User: The target is the YwpF protein from Bacillaceae: MKTFKLVSLQLVTEDGEAEEIELVDGLIINKENEASTWLIEALMNTEQYELVKKQLEGKGDSFIISCVITKKDNTPAFFEAFFRNAREMEDYVSVLFSGKLRNRRREMAELLLDDLIDEGLTGAQLKSAFRDSLRSGNR
The starting design is a 64-residue minibinder: QDFLNLKDVKDLIKFYKKFRKKPGVYPGLALQVILEDIEGDPNYDPDDEELKEIVKAIKAILAQ

Co-folded model of the target and the binder:
Amino acid sequence: MKTFKLVSLQLVTEDGEAEEIELVDGLIINKENEASTWLIEALMNTEQYELVKKQLEGKGDSFIISCVITKKDNTPAFFEAFFRNAREMEDYVSVLFSGKLRNRRREMAELLLDDLIDEGLTGAQLKSAFRDSLRSGNR
Amino acid sequence: QDFLNLKDVKDLIKFYKKFRKKPGVYPGLALQVILEDIEGDPNYDPDDEELKEIVKAIKAILAQ
């Protein structure tokens, strides 16, 4: 388990636009468990929490977030985020997400697998085509 | 599985203590999840003195 400063948080809307959530403070935890679970706790004002609630009203059980971790100059990490809890206080709200780190390479491999299945490949043919495509990088 | 790395849990406690300010006290939502993981671990030894002190410190933060 490793704990880091959450420097910035953006919600990726259904339109693909990024919405900045102004943080009072934040932390992010890599649980390093078998499920590769991350925990994201963000302290924000009530106005910013309204943006989060609006996102939760959207379609689906999860949404994409962009997190800058540790230092403001670091490249953003993207997570599939699931709302876990919120605690409203007088002036602030703390929000908890659980997250799965987006893996671009893994995602492209999953799309390739779907394509090969849709082509009607199964069993040994599917395994061979998948392995060959990953090795060559052609798909 | 090393879910109970005590140094890492102590580092998390330090993060929460650093950010505890009036009125901006962090409620410890992530810390509550980690406490549940500790107490739910099959290898959890409730008689371990170092672990007792850590659990007590977590519970004190969450009670605020």
Where does it sit?

Model: The binder's first two helices and the loop between them lie across the target's strands. Helix 1 runs over target M1 to K5, D25 and L27, while the loop and helix 2 meet target L39, E41, N85 to R87 and S94 to L96. Every structure and binding effect here is computed, plausible perhaps, but unmeasured.

User: The first trial mutates the binder with I34Q and D37F. I34 rests against target M1, and D37 forms a salt bridge with target K31. What happens?

Model: The pair scores far below the starting design, which stays the incumbent. No reliable pose emerges. Losing a hydrophobic contact or a charge pair could be responsible.

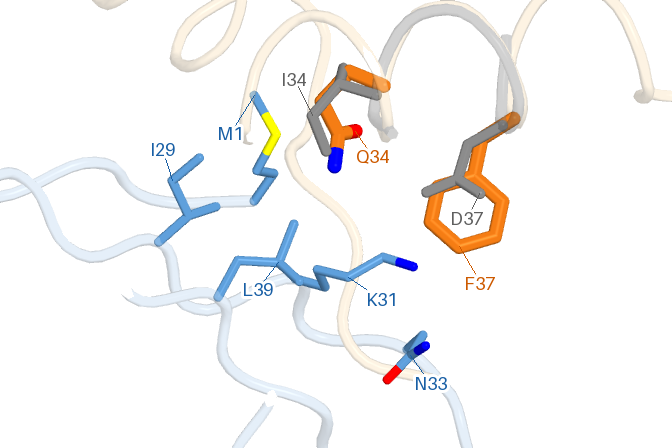
I34Q and D37F near target M1 and K31, with the variant laid onto the earlier pose, old side chains gray, new ones orange and target residues blue. Here and below, any dashes link polar atoms that lie close in one sampled model; some don't hold up in repeat predictions, and the text doesn't count them.

User: What about K22R, at a helix 1 position with no lasting target contact?

Model: It scores level with the incumbent and is not kept. Arginine retains the charge and only grazes target Y92.

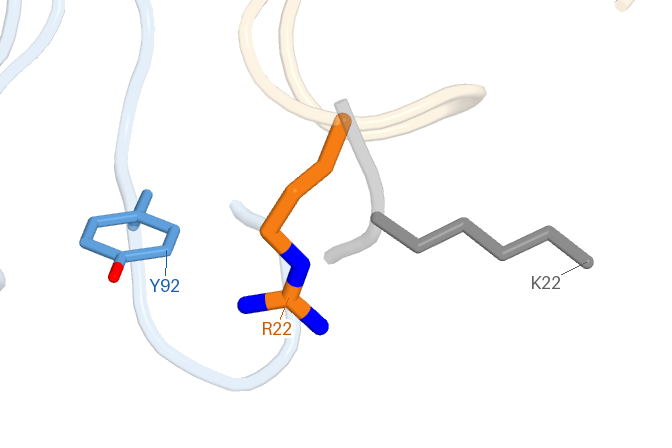
K22R beside target Y92.

User: Next are L29F and V33A in helix 2. L29 nestles among target E41, N85, A86 and S94 to L96, and V33 touches target L39.

Model: Together they are predicted to be severely damaging. F29 keeps the backbone hydrogen bond to target E41 but trades V95 for R87, while A33 hardly reaches L39. The ring may fit poorly, or alanine may leave a gap.

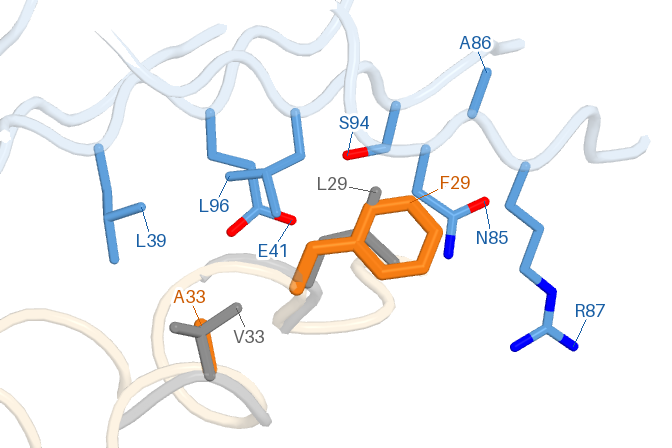
L29F and V33A with target L39, E41, R87 and L96.

User: And L12A? That helix 1 leucine lies against target M1, T3 and I29.

Model: The mutation is predicted to be tolerated, without displacing the incumbent. Alanine only brushes target M1 and T3, so leucine's bulk seems dispensable.

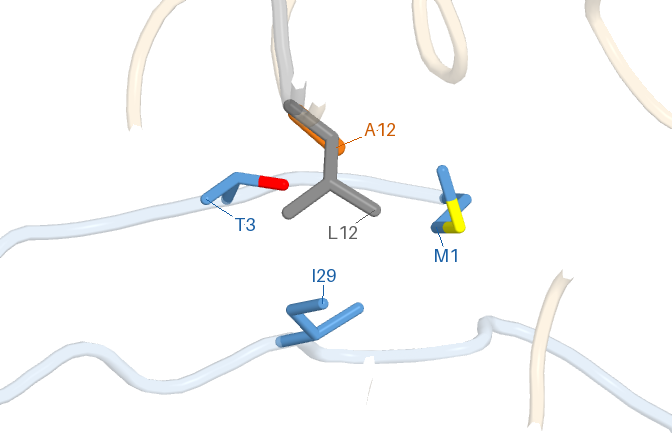
L12A with target M1, T3 and I29.

User: Suppose L12M and L29F change those two leucines together.

Model: That scores far below the incumbent. M12 keeps leucine's partners, whereas F29 loses packing against target E41 and V95. Two poor results now share L29F, making it the suspect, though neither isolates it.

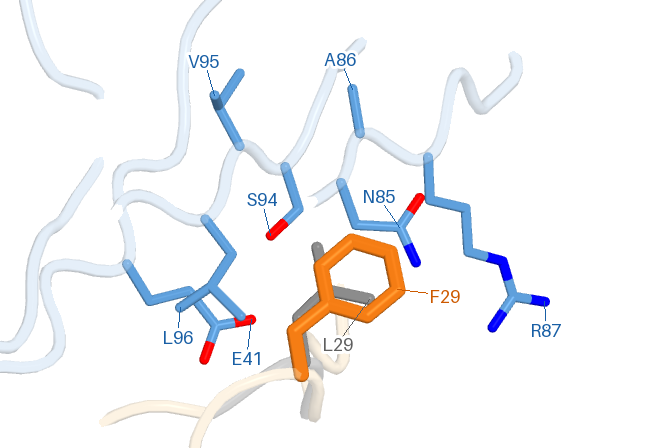
L29F among target E41, N85, R87 and V95.

User: How do L29I and I34L fare, at the same cluster and at target M1?

Model: They are computed to be highly unfavorable, and the binder cannot be placed with confidence. Both merely move a side-chain branch, suggesting that shape matters at one position or both.

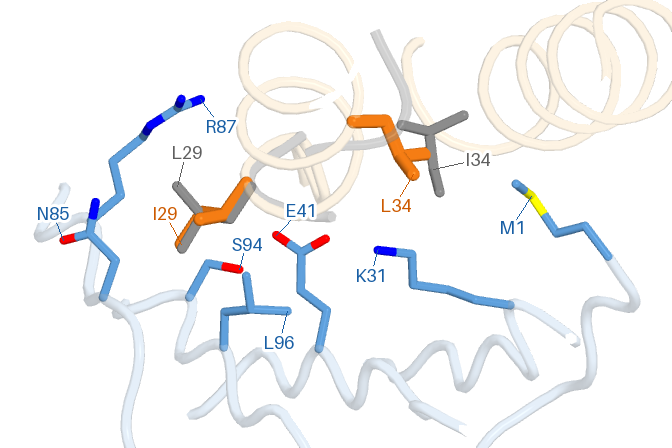
L29I and I34L with target M1, E41, S94 and L96.

User: Then come D8W and F19W in helix 1. D8 touches target M1 and pairs with K2, near the like-charged E32. F19 lies against target D25.

Model: The variant falls far below the incumbent. W19 hydrogen-bonds to target D25 and reaches G26, L27 and L43, but W8 forfeits the salt bridge, and both binder L12 and L29 lose some packing. Those losses may outweigh the gains.

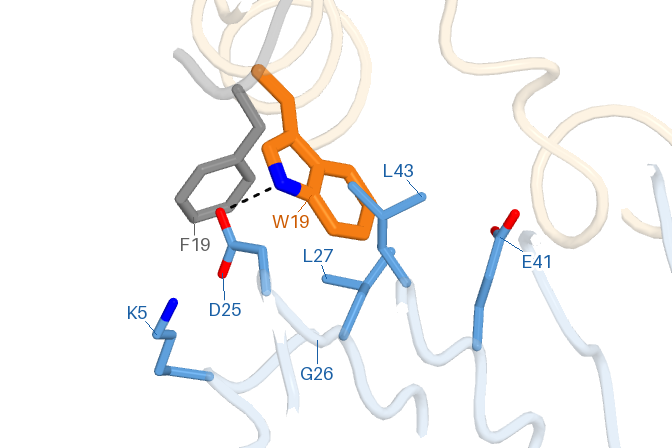
F19W with target D25, G26, L27 and L43.

User: What of G24A and D37L? Loop residue G24 has no regular partner, and D37 pairs with target K31.

Model: The prediction is very unfavorable, with no dependable pose. Removing D37 has twice accompanied this result, hinting that its charge matters, although alanine might also strain the loop.

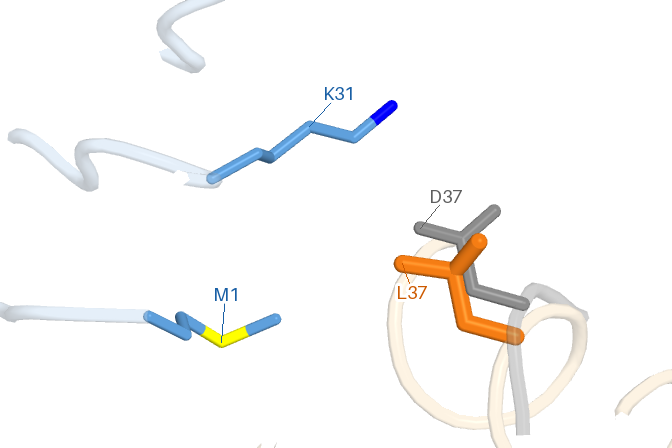
D37L near target M1 and K31.

User: Y26L and P27V also alter the loop. Y26 touches target E41, and P27 meets target R87, M89 and S94.

Model: Heavy damage is predicted. L26 still meets target E41, but V27 makes no stable contact, and binder D8 loses its salt bridge. Proline may help hold the loop in shape, though this pair cannot establish that.

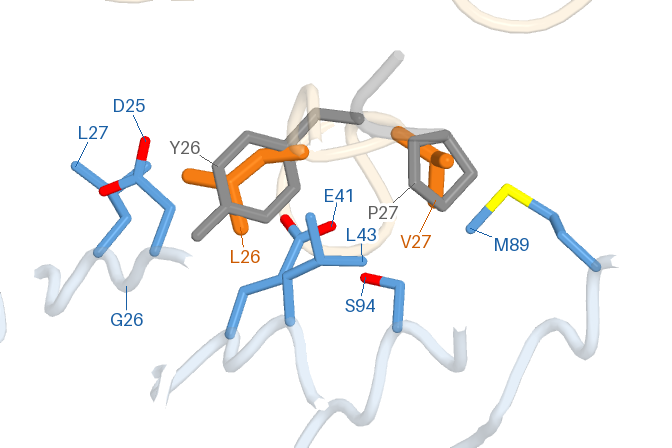
Y26L and P27V with target E41, M89 and S94.

User: How about F19H, at the ring facing target D25?

Model: It scores about even, so the incumbent stands. Histidine maintains that contact, suggesting that a smaller, more polar ring serves equally well.

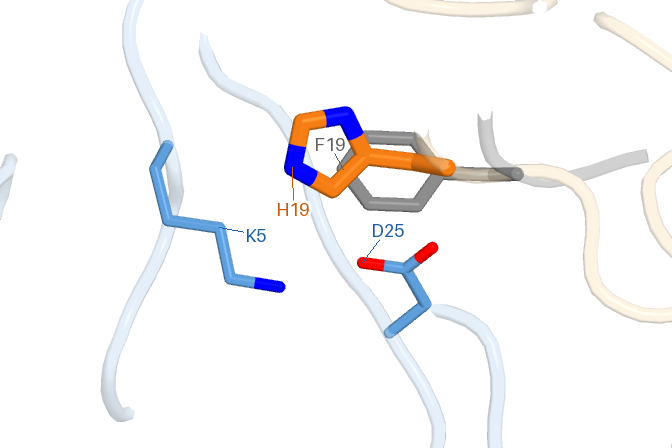
F19H near target K5 and D25.

User: And F3Y, near the binder's N-terminus, where phenylalanine has no settled target contact?

Model: It is computed to be neutral and is not retained. Tyrosine finds no partner either.

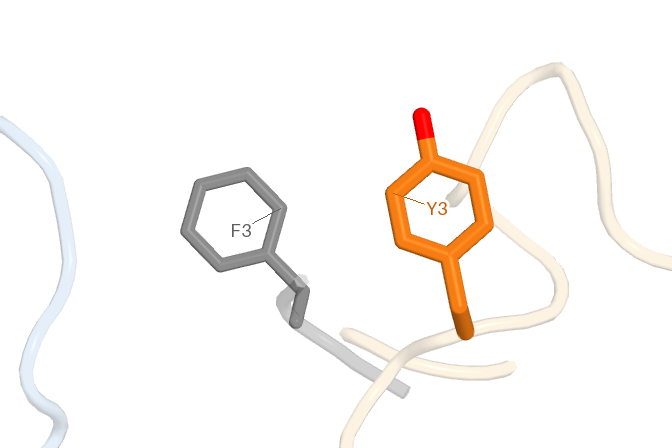
F3Y, with the old binder laid onto the new pose and no target residue close enough to draw.

User: L12E returns to the leucine over target M1, T3 and I29. What is predicted?

Model: It scores far below the incumbent. Glutamate keeps those neighbors and hydrogen-bonds to target T3, but the salt bridge from binder D8 to target K2 disappears. Since alanine is tolerated, the likely problem is a charge in partly hydrophobic surroundings.

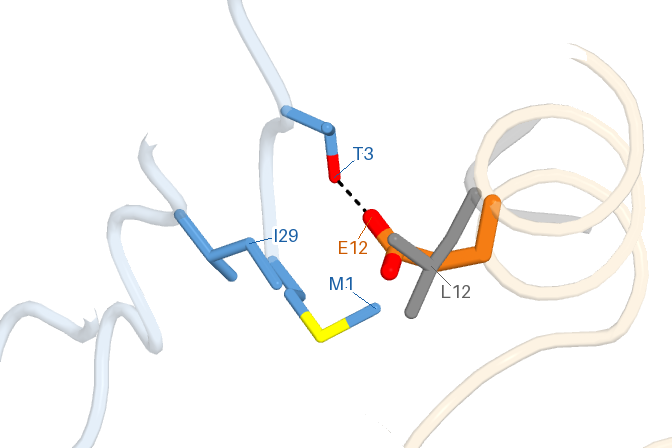
L12E with target M1, T3 and I29.

User: Next are P23H, ending helix 1, and A60E, in helix 3. Neither original residue consistently touches the target.

Model: The pair scores above the starting design and becomes the incumbent. H23 lies against target V24, D25 and L43 and hydrogen-bonds to D25. Binder K22 also gains a salt bridge to D25, despite nearing target K5. E60 finds no partner, so P23H is the likelier contributor, though it is not tested alone.

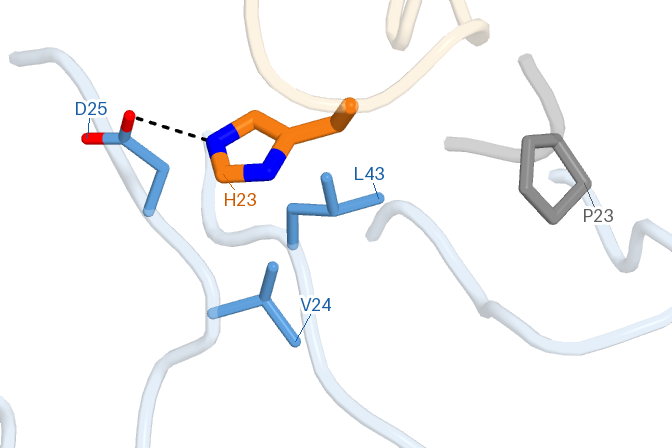
P23H with target V24, D25 and L43, with the old binder laid onto the new pose.

User: On that design, what do F15E and A30Q do? F15 covers target T3, F4 and K5. A30 touches target L39 and E41, bonding to E41 through its backbone.

Model: They are computed to be strongly unfavorable. Q30 adds contacts with target I29, L96 and the L27 backbone, but E15 only skims T3 and L27. Lost aromatic packing or crowding at position 30 could explain it.

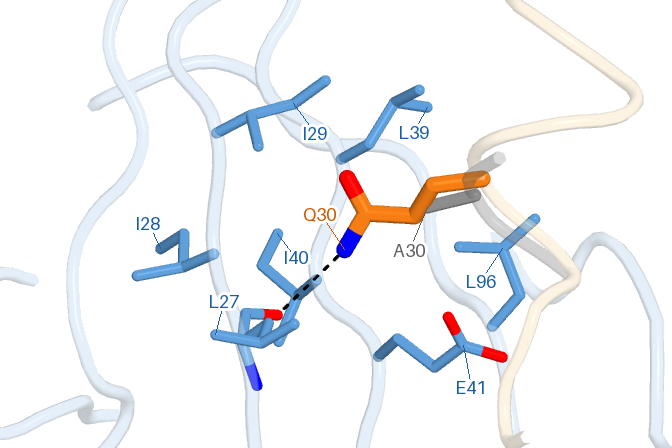
A30Q with target L27, I29, L39, E41 and L96.

User: And L29H, in the cluster around target E41 and S94 to L96?

Model: It scores below the incumbent. Histidine hydrogen-bonds to the backbone of target R87 and S94 but loses V95, and binder A30 slips off target L39. The new bonds apparently cannot replace leucine's hydrophobic fit.

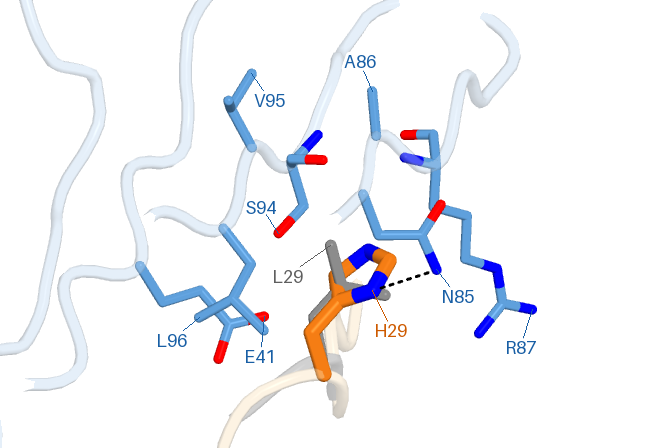
L29H with target E41, R87, S94 and V95.

User: What about L12S with G28H? L12 meets target M1, T3 and I29, while G28 makes a backbone hydrogen bond to target E41.

Model: The combination is predicted to be damaging. S12 hydrogen-bonds to target T3 but gives up its packing, and H28 exchanges the E41 bond for contact with R87. Either loss might be responsible.

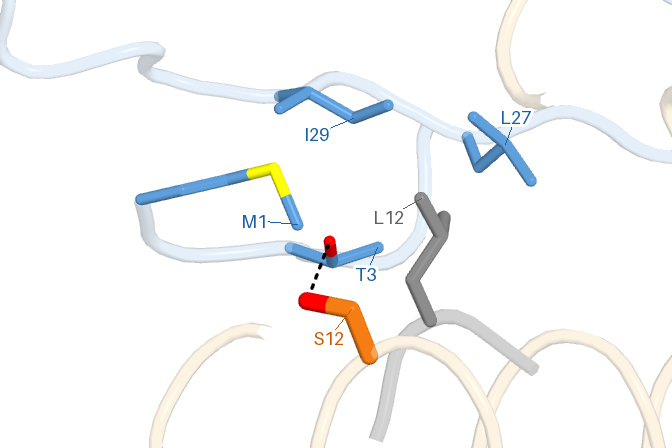
L12S with target M1, T3 and I29.

User: R20H changes a helix 1 residue with no persistent target contact. How does it do?

Model: It is predicted to be advantageous and joins the incumbent. H20 has no partner either, but binder F19 gains target L43, and binder P27 forms a backbone hydrogen bond with target R87. The effect seems indirect, and the contacts do not reveal its cause.

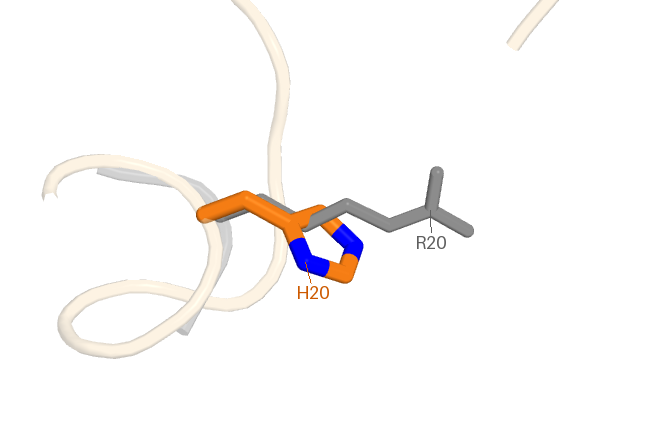
R20H, with no target residue close enough to draw.

User: And F15I with Q64E? F15 now spans target T3 to K5 and L27, while the terminal Q64 just reaches target R87.

Model: That scores below the incumbent. I15 retains only target T3, E64 has no steady partner, and binder P27 loses its bond to R87. The smaller footprint at position 15 is a plausible cause, but is not isolated.

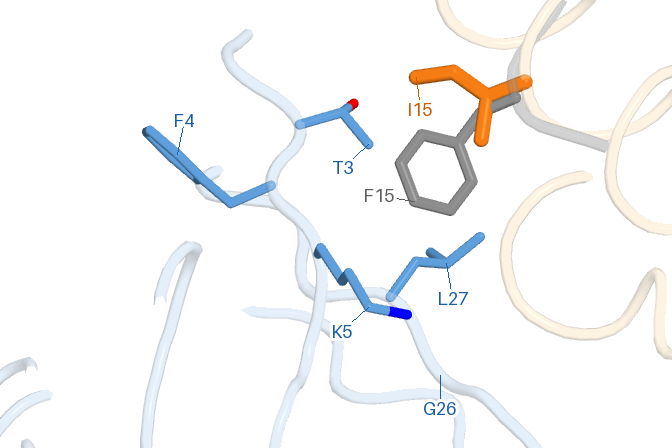
F15I with target T3, F4, K5 and L27.

User: Which design comes out best overall?

Model: The one carrying R20H, P23H and A60E, which scores far above the start and has a confidently predicted interface: QDFLNLKDVKDLIKFYKKFHKKHGVYPGLALQVILEDIEGDPNYDPDDEELKEIVKAIKEILAQ

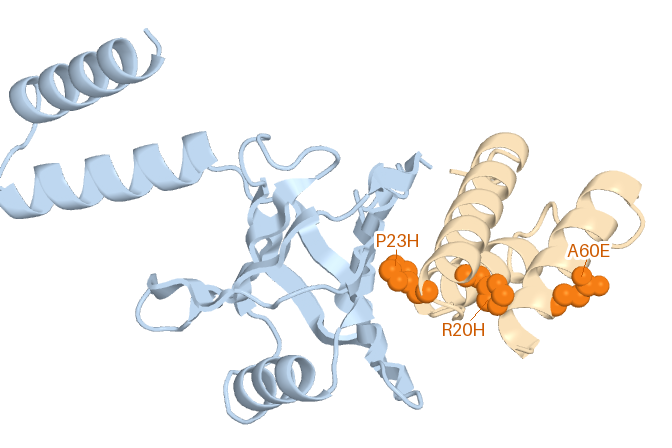
The final complex, with the target pale blue, the binder pale orange and side chains differing from the start as orange spheres.

User: So what does this target want from a binder?

Model: The predictions favor leucine at binder position 29, seated against target N85 to R87 and S94 to L96, with the backbone of binder residues 28 to 30 hydrogen-bonding to target E41. They also favor histidine at 20 and, probably, a histidine at 23 reaching target D25. Position 19 accepts phenylalanine or histidine, and position 12 leucine or alanine.

Less certainly, since these only change in pairs, they favor aspartates at 8 and 37 for target K2 and K31, an aromatic ring at 15 over target T3 to K5, the loop's glycines and P27, and hydrophobic A30, V33 and I34 in helix 2. They argue against glutamate at 12, rings at 29, and trading existing packing or salt bridges for extra contacts elsewhere.